# Mutating a nanobody against a polymerase nucleotidyl transferase domain-containing protein

The target is a polymerase nucleotidyl transferase domain-containing protein from Actinomycetes: MTIDFDTLMPQLRALCEKYDVVELSVFGSVARGSDGPDSDVDLLYLLKPDTQIGLEFFGFQEELEDLLGRKVDVVPKKYLHWFIRDAVLAEAKDLHVAA

The starting nanobody, numbered sequentially, is: QVQLQESGGGLVQAGGSLRLSCAASGSISSFNLMGWYRQAPGKLRELVAAILRNGMAVYADSVKGRFTISRDNAKNTVYLQMNSLKAEDTAVYYCNAQLWYPDGVVEYWGQGTQVTVSS

Backbone model:
């Protein structure tokens, strides 16, 4: 049960640029390597400052699911609750960080 | 409109156990975060435990090893199994749930359920 993020990186980068996502990380069971075939892919994202959010942003999750072949749960880093923030960040692995 | 309803509180002797439940109504979406807070008389409300949609859980140090949080995403329900209860656990326990959007957070609270631990 392995997602090959390295092979998919050009497409992931293009999606992040399309949706103004400046950071994308994986956490949860996929990041730990303990995911099953039915596990969602937990993704943590950070948007460009002052990005206007429209209905089109919901397409980000759909395109990620199409690309990864798995269900995806997208979590905004900006609003991550302080109580769980350290735990999430401790296991997160960066997939994309804009220059 | 989302409403959170707690149940399972009550009076229990020290060393005993209780299981709190909190069910959401009026919501189609699975909450990003659910959790339990508590407030004893004259004290500030404190976070006890929280659990993400994916099952990642965190606990306050004061309850680690004694309390277990869990959730049923299909029912939008969160549980708190409280074992080895102490008098210090006496408080009103509040359910909390959050939905996270790209532009903000919507937070919901339950009405609270009393847990009283007697010696």
């Amino acid at each position: 049960m392995t997602i090959d993020f390295d092979t998919l990186m050009p497409q992931l980068r293009a999606l992040c640029e399309k949706y103004d996502v400046v950071e994308l990380s994986v956490f949860g069971s996929v990041a730990r390597g303990s995911d099953g075939p039915d596990s969602d892919v937990d993704l943590l994202y950070l948007l460009k400052p002052d990005t206007q959010i429209g209905l089109e942003f919901f397409g980000f999750q759909e395109e990620l699911e199409d690309l990864l072949g798995r269900k995806v749960d997208v979590v905004p880093k900006k609003y991550l609750h302080w109580f769980i923030r350290d735990a999430v960040l401790a296991e997160a692995k960066d997939l994309h960080v804009a220059a | 409109q989302v409403q959170l309803q707690e149940s399972g509180g009550g009076l229990v002797q020290a060393g005993g156990s209780l299981r709190l439940s909190c069910a959401a109504s009026g919501s189609i979406s699975s909450f990003n975060l659910m959790g339990w807070y508590r407030q004893a008389p004259g004290k500030l409300r404190e976070l006890v435990a929280a659990i993400l949609r994916n099952g990642m859980a965190v606990y306050a140090d004061s309850v680690k090893g004694r309390f277990t949080i869990s959730r049923d995403n299909a029912k939008n329900t969160v549980y708190l199994q409280m074992n080895s209860l102490k008098a210090e656990d006496t408080a009103v326990y509040y359910c909390n749930a959050q939905l996270w959007y790209p532009d903000g957070v919507v937070e919901y609270w339950g009405q609270g359920t009393q847990v009283t631990v007697s010696s």

All structures and binding effects described here are computed predictions, and none has been measured.

## p.Pro102Tyr

What happens when a proline in the binder's CDR3 loop becomes tyrosine?

Result: The mutation is predicted to be helpful, and this mutant becomes the reference, the design that later mutations build on. Proline rests against target Ile53 and Phe57. Tyrosine reaches target Leu47, Gly54, Phe57 and Phe58 and hydrogen-bonds to the Gly54 backbone, while binder Tyr101 also gains contact with Phe58. A ring with a polar tip seems well suited to this largely hydrophobic patch.

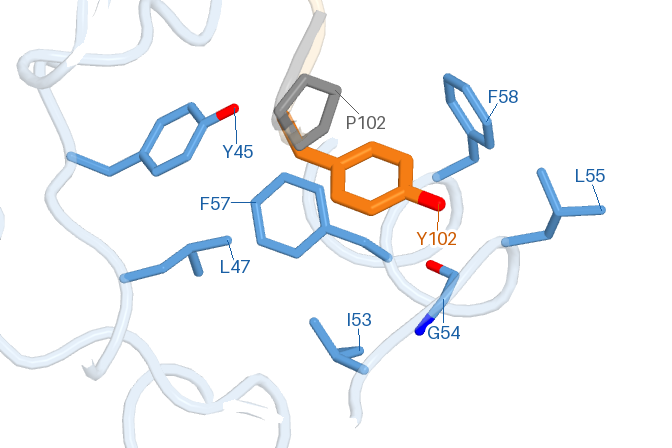
p.Pro102Tyr near target Leu47, Gly54, Phe57 and Phe58, with the old side chain gray, the new one orange and target residues blue. Only one of the repeated predictions is pictured each time, with dashes for its possible hydrogen bonds; some don't hold up in repeat predictions, and the text doesn't count them.

## p.Leu52Lys

Can lysine replace this CDR2 leucine?

Result: It is predicted to be very harmful. Leucine lies against target Ile84, and a charge probably suits that nonpolar neighbor poorly. The mutant cannot be placed reliably, however, so its contacts are unknown.

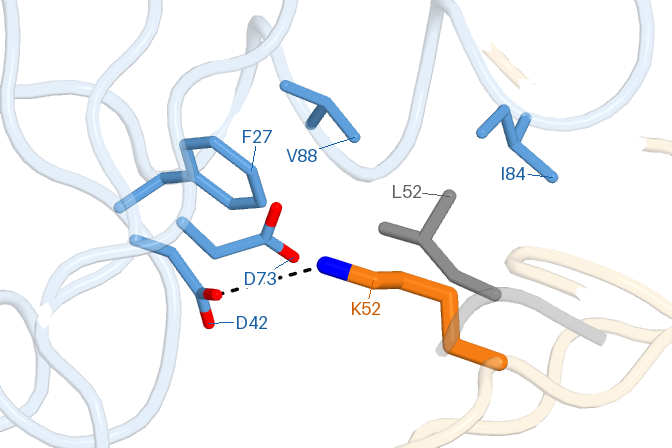
p.Leu52Lys with target Phe27, Asp73 and Ile84.

## p.Asn54Tyr

How does tyrosine fare in place of asparagine in CDR2?

Result: This change is predicted to be strongly harmful. Tyrosine touches target Phe27, Gly28 and Asp42 and hydrogen-bonds to Glu91, but asparagine's hydrogen bond to Asp42 disappears, as does the packing of binder Arg53 against target Asp73. The new contacts apparently cannot make up for these losses.

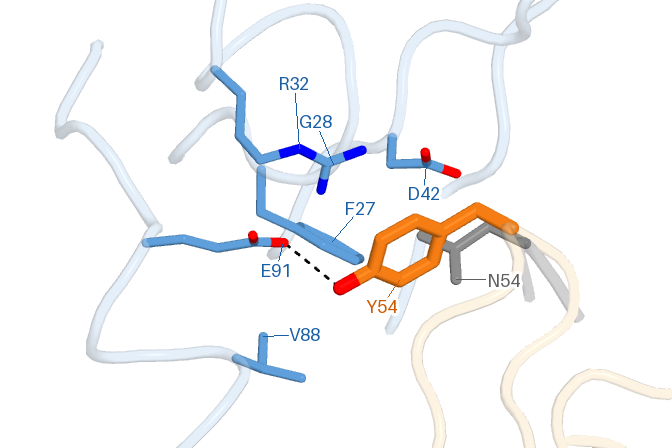
p.Asn54Tyr among target Phe27, Gly28, Asp42 and Glu91.

## p.Leu33Thr

What if a CDR1 leucine becomes the smaller, more polar threonine?

Result: The swap is predicted to be very harmful. Leucine contacts target His81 and Ile84, whereas threonine only grazes Ile84, probably leaving a gap. Binder Arg53 also stops packing against target Asp73.

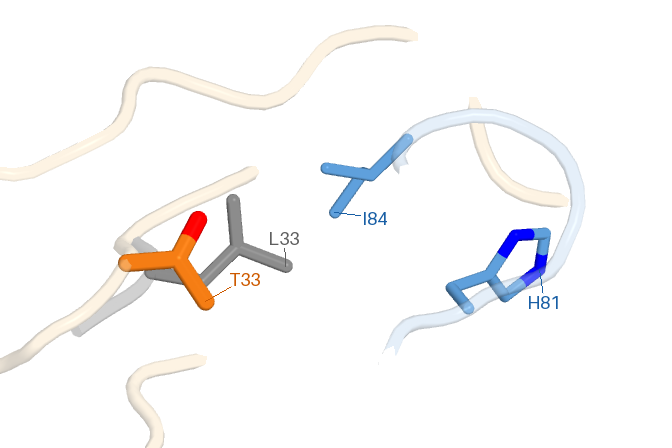
p.Leu33Thr beside target His81 and Ile84.

## p.Arg53His

What follows from exchanging this CDR2 arginine for histidine?

Result: The exchange is predicted to be harmless but no real gain, so the reference keeps arginine. Histidine stays against target Asp73 without the salt bridge, and binder Val58 loses contact with target Ile84. A new hydrogen bond from histidine to target Asp42 may compensate.

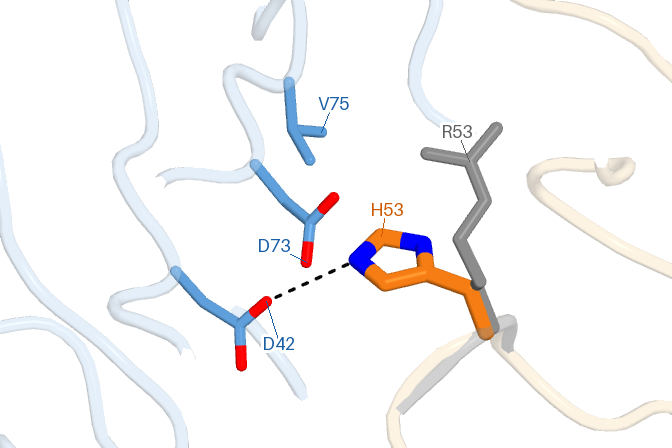
p.Arg53His with target Asp42 and Asp73.

## p.Tyr101Phe

Does removing the hydroxyl from this CDR3 tyrosine matter?

Result: Removal is predicted to be harmless, changing little, and tyrosine stays. Either ring meets target Phe58, which suggests that the contact does not depend on the hydroxyl.

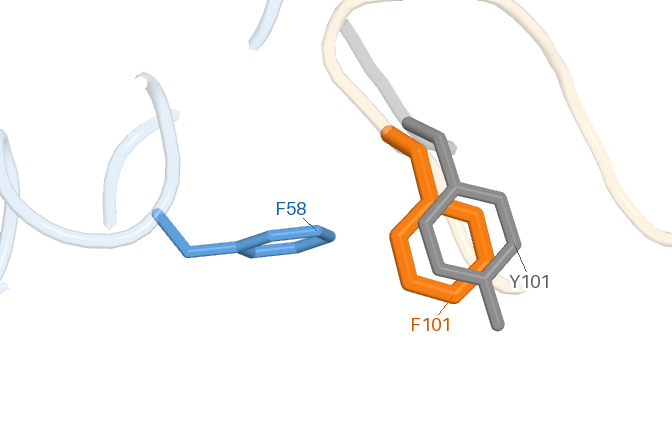
p.Tyr101Phe next to target Phe58.

## p.Gly104Val

What does adding a branched side chain do at this CDR3 position?

Result: Valine is predicted to be severely harmful. Glycine only brushes target Tyr79, and the mutant has no dependable modelled placement, so contacts do not explain the drop. The loop may need a backbone shape that glycine adopts more easily.

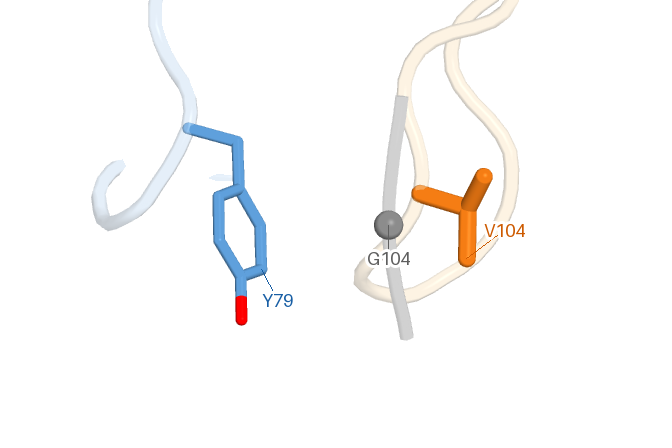
p.Gly104Val near target Tyr79.

## p.Leu52Trp

Would a large aromatic side chain suit CDR2 position 52?

Result: Like lysine, tryptophan is predicted to be very harmful. Again no trustworthy arrangement emerges to compare with leucine's contact at target Ile84. Both replacements extend farther than leucine, so space may be limiting.

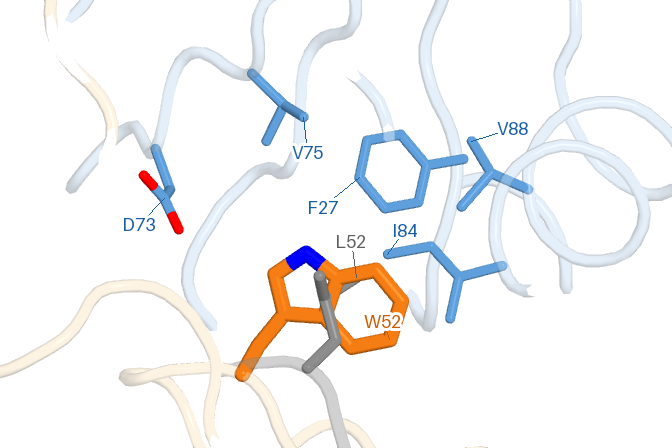
p.Leu52Trp with target Phe27, Val75 and Ile84.

## p.Asn32Lys

What comes of placing a positive charge in CDR1?

Result: The mutation is predicted to be harmless, about level with the reference, and is not kept. Asparagine hardly reaches target Asp73, while lysine forms a salt bridge with it and a hydrogen bond to the target's Val74 backbone. The cost of shedding water and immobilizing a flexible side chain may cancel those gains.

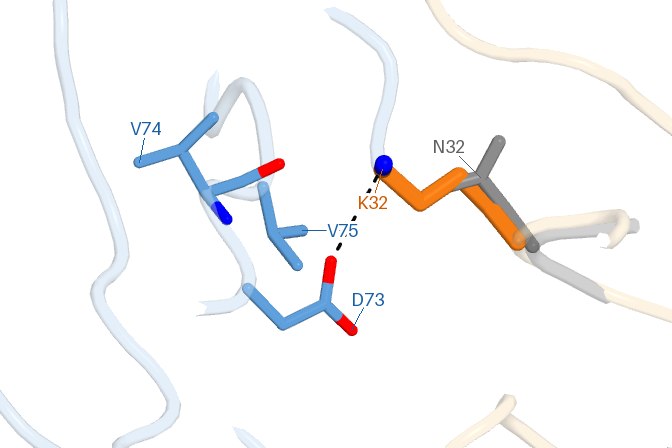
p.Asn32Lys beside target Asp73 and Val74.

## p.Trp100Tyr

Can tyrosine stand in for tryptophan in CDR3?

Result: The substitution is predicted to be harmless, with no clear advantage, so tryptophan remains. Both rings sit against target Val75, Pro76 and Leu80. Tyrosine adds a hydrogen bond to the target's His81 backbone, perhaps offset by binder Ala50 losing contact with target Phe83.

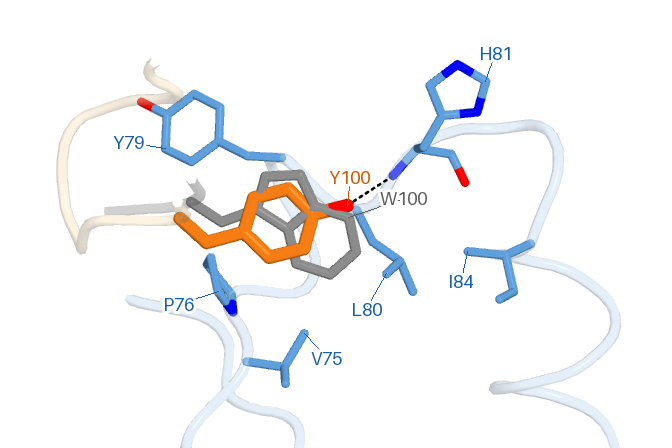
p.Trp100Tyr with target Val75, Pro76, Leu80 and His81.

## p.Tyr102Thr

What if CDR3 position 102 keeps a hydroxyl but has no ring?

Result: This is predicted to be highly harmful. Threonine touches target Tyr45, Leu47 and Phe57 but gives up Gly54, including the hydrogen bond, and Phe58. Binder Tyr101 also leaves target Phe58, and binder Asp103 loses its backbone hydrogen bond to target Tyr79. Tyrosine's reach may help seat the whole loop.

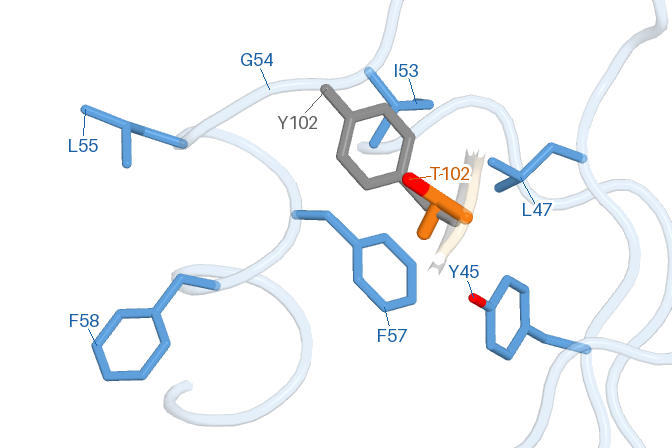
p.Tyr102Thr among target Tyr45, Leu47, Gly54, Phe57 and Phe58.

## p.Asp103Ile

How does CDR3 respond when an acidic residue turns hydrophobic?

Result: Isoleucine is predicted to be harmful. The backbone hydrogen bond to target Tyr79 persists, so the contacts offer no explanation. Aspartate may better suit the solvent or the loop's shape.

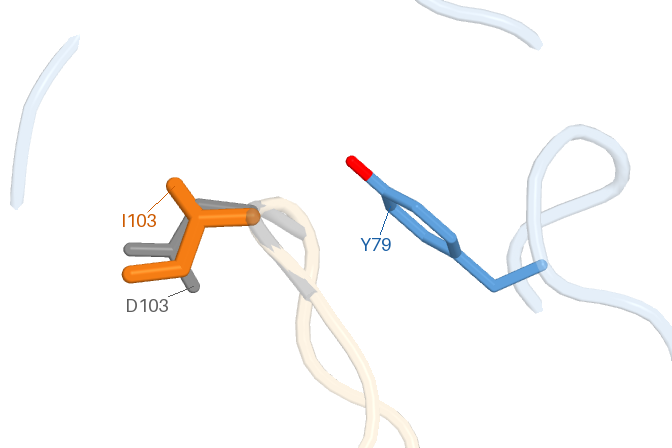
p.Asp103Ile next to target Tyr79.

## p.Ala50Phe

What happens when a small CDR2 alanine grows into phenylalanine?

Result: The larger residue is predicted to be helpful and joins Tyr102 in the reference. Both side chains contact target Phe83, but a ring probably covers it more fully. The binder's framework Leu47 also gains contact with target Trp82.

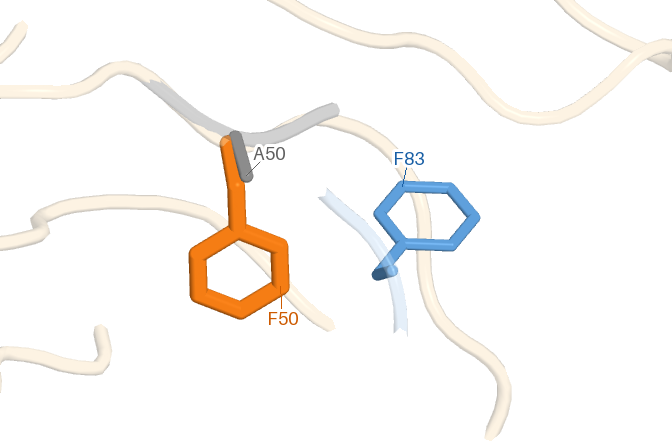
p.Ala50Phe beside target Phe83.

## p.Tyr59Leu

Does trading a CDR2 tyrosine for leucine make a difference?

Result: The trade is predicted to be helpful, making this mutant the reference. Either residue only skims target Phe83, but binder Phe50 now also reaches target His81. The benefit may therefore be indirect.

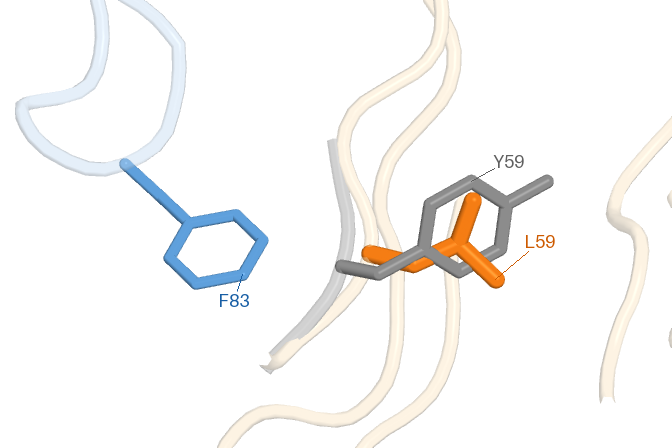
p.Tyr59Leu near target Phe83.

## p.Leu33Tyr

How does a bigger side chain fare at CDR1 position 33?

Result: Tyrosine is predicted to be very harmful. Leucine's packing against target His81 and Ile84 gives way to a glancing touch on His81. Binder Phe50 picks up target Ile84, but binder Leu47 loses target Trp82. Taken with threonine, this suggests that the site favors leucine's shape and nonpolar character.

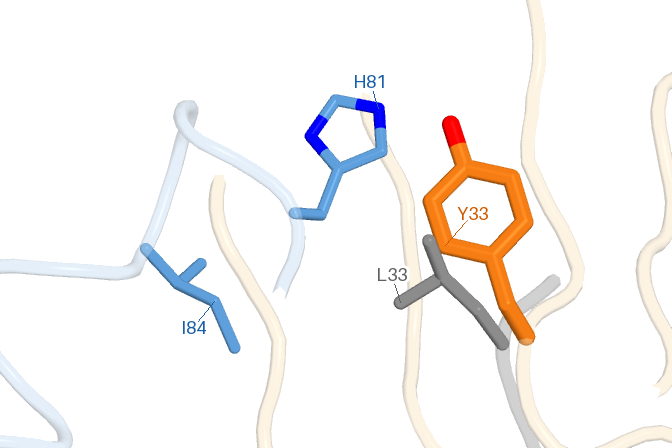
p.Leu33Tyr with target His81 and Ile84.

## p.Leu52Phe

What about phenylalanine, smaller than tryptophan, at CDR2 position 52?

Result: It is predicted to be harmful, so leucine stays. The ring keeps contact with target Ile84 and adds Phe27 and Val75, so lost packing does not explain the outcome. Crowding is plausible and would fit the lysine and tryptophan mutants too.

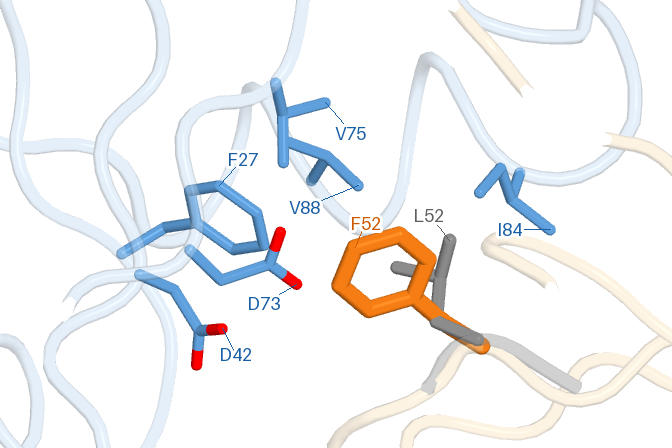
p.Leu52Phe among target Phe27, Val75 and Ile84.

## p.Ala50Phe + p.Tyr59Leu + p.Pro102Tyr

The best design carries these three mutations. Together they are predicted to be very helpful relative to the start, and the interface is modelled with confidence.

Its sequence is: QVQLQESGGGLVQAGGSLRLSCAASGSISSFNLMGWYRQAPGKLRELVAFILRNGMAVLADSVKGRFTISRDNAKNTVYLQMNSLKAEDTAVYYCNAQLWYYDGVVEYWGQGTQVTVSS

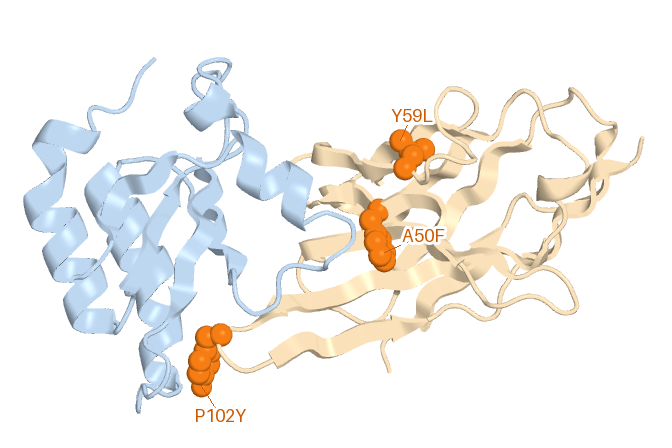
The final complex, with the target pale blue, the binder pale orange and binder Phe50, Leu59 and Tyr102 as orange spheres.

## What this target wants from a binder

The predictions favor aromatic side chains in CDR3. Binder Tyr102 covers the patch around target Phe57 and Phe58 and bonds to the Gly54 backbone. Position 101 accepts tyrosine or phenylalanine against target Phe58, and position 100 accepts tryptophan or tyrosine against target Val75, Pro76 and Leu80.

Along the target's His81 to Ile84 stretch, they favor closely fitted hydrophobic residues: binder Phe50, Leu33 and Leu52, with Leu59 at the edge. Binder Leu47 and Val58 also pack here, Met56 meets target Ala87, Val88 and Glu91, and binder Val105 meets target Tyr79, though these positions are untested. Facing target Asp42 and Asp73, polar partners are favored: asparagine at binder position 54 and arginine or histidine at 53.

The predictions argue against longer or bulkier residues at binder position 52, threonine or tyrosine at 33, tyrosine at 54, threonine at 102, and branched hydrophobic replacements for Asp103 or Gly104. Extra contacts alone do not ensure better predicted binding.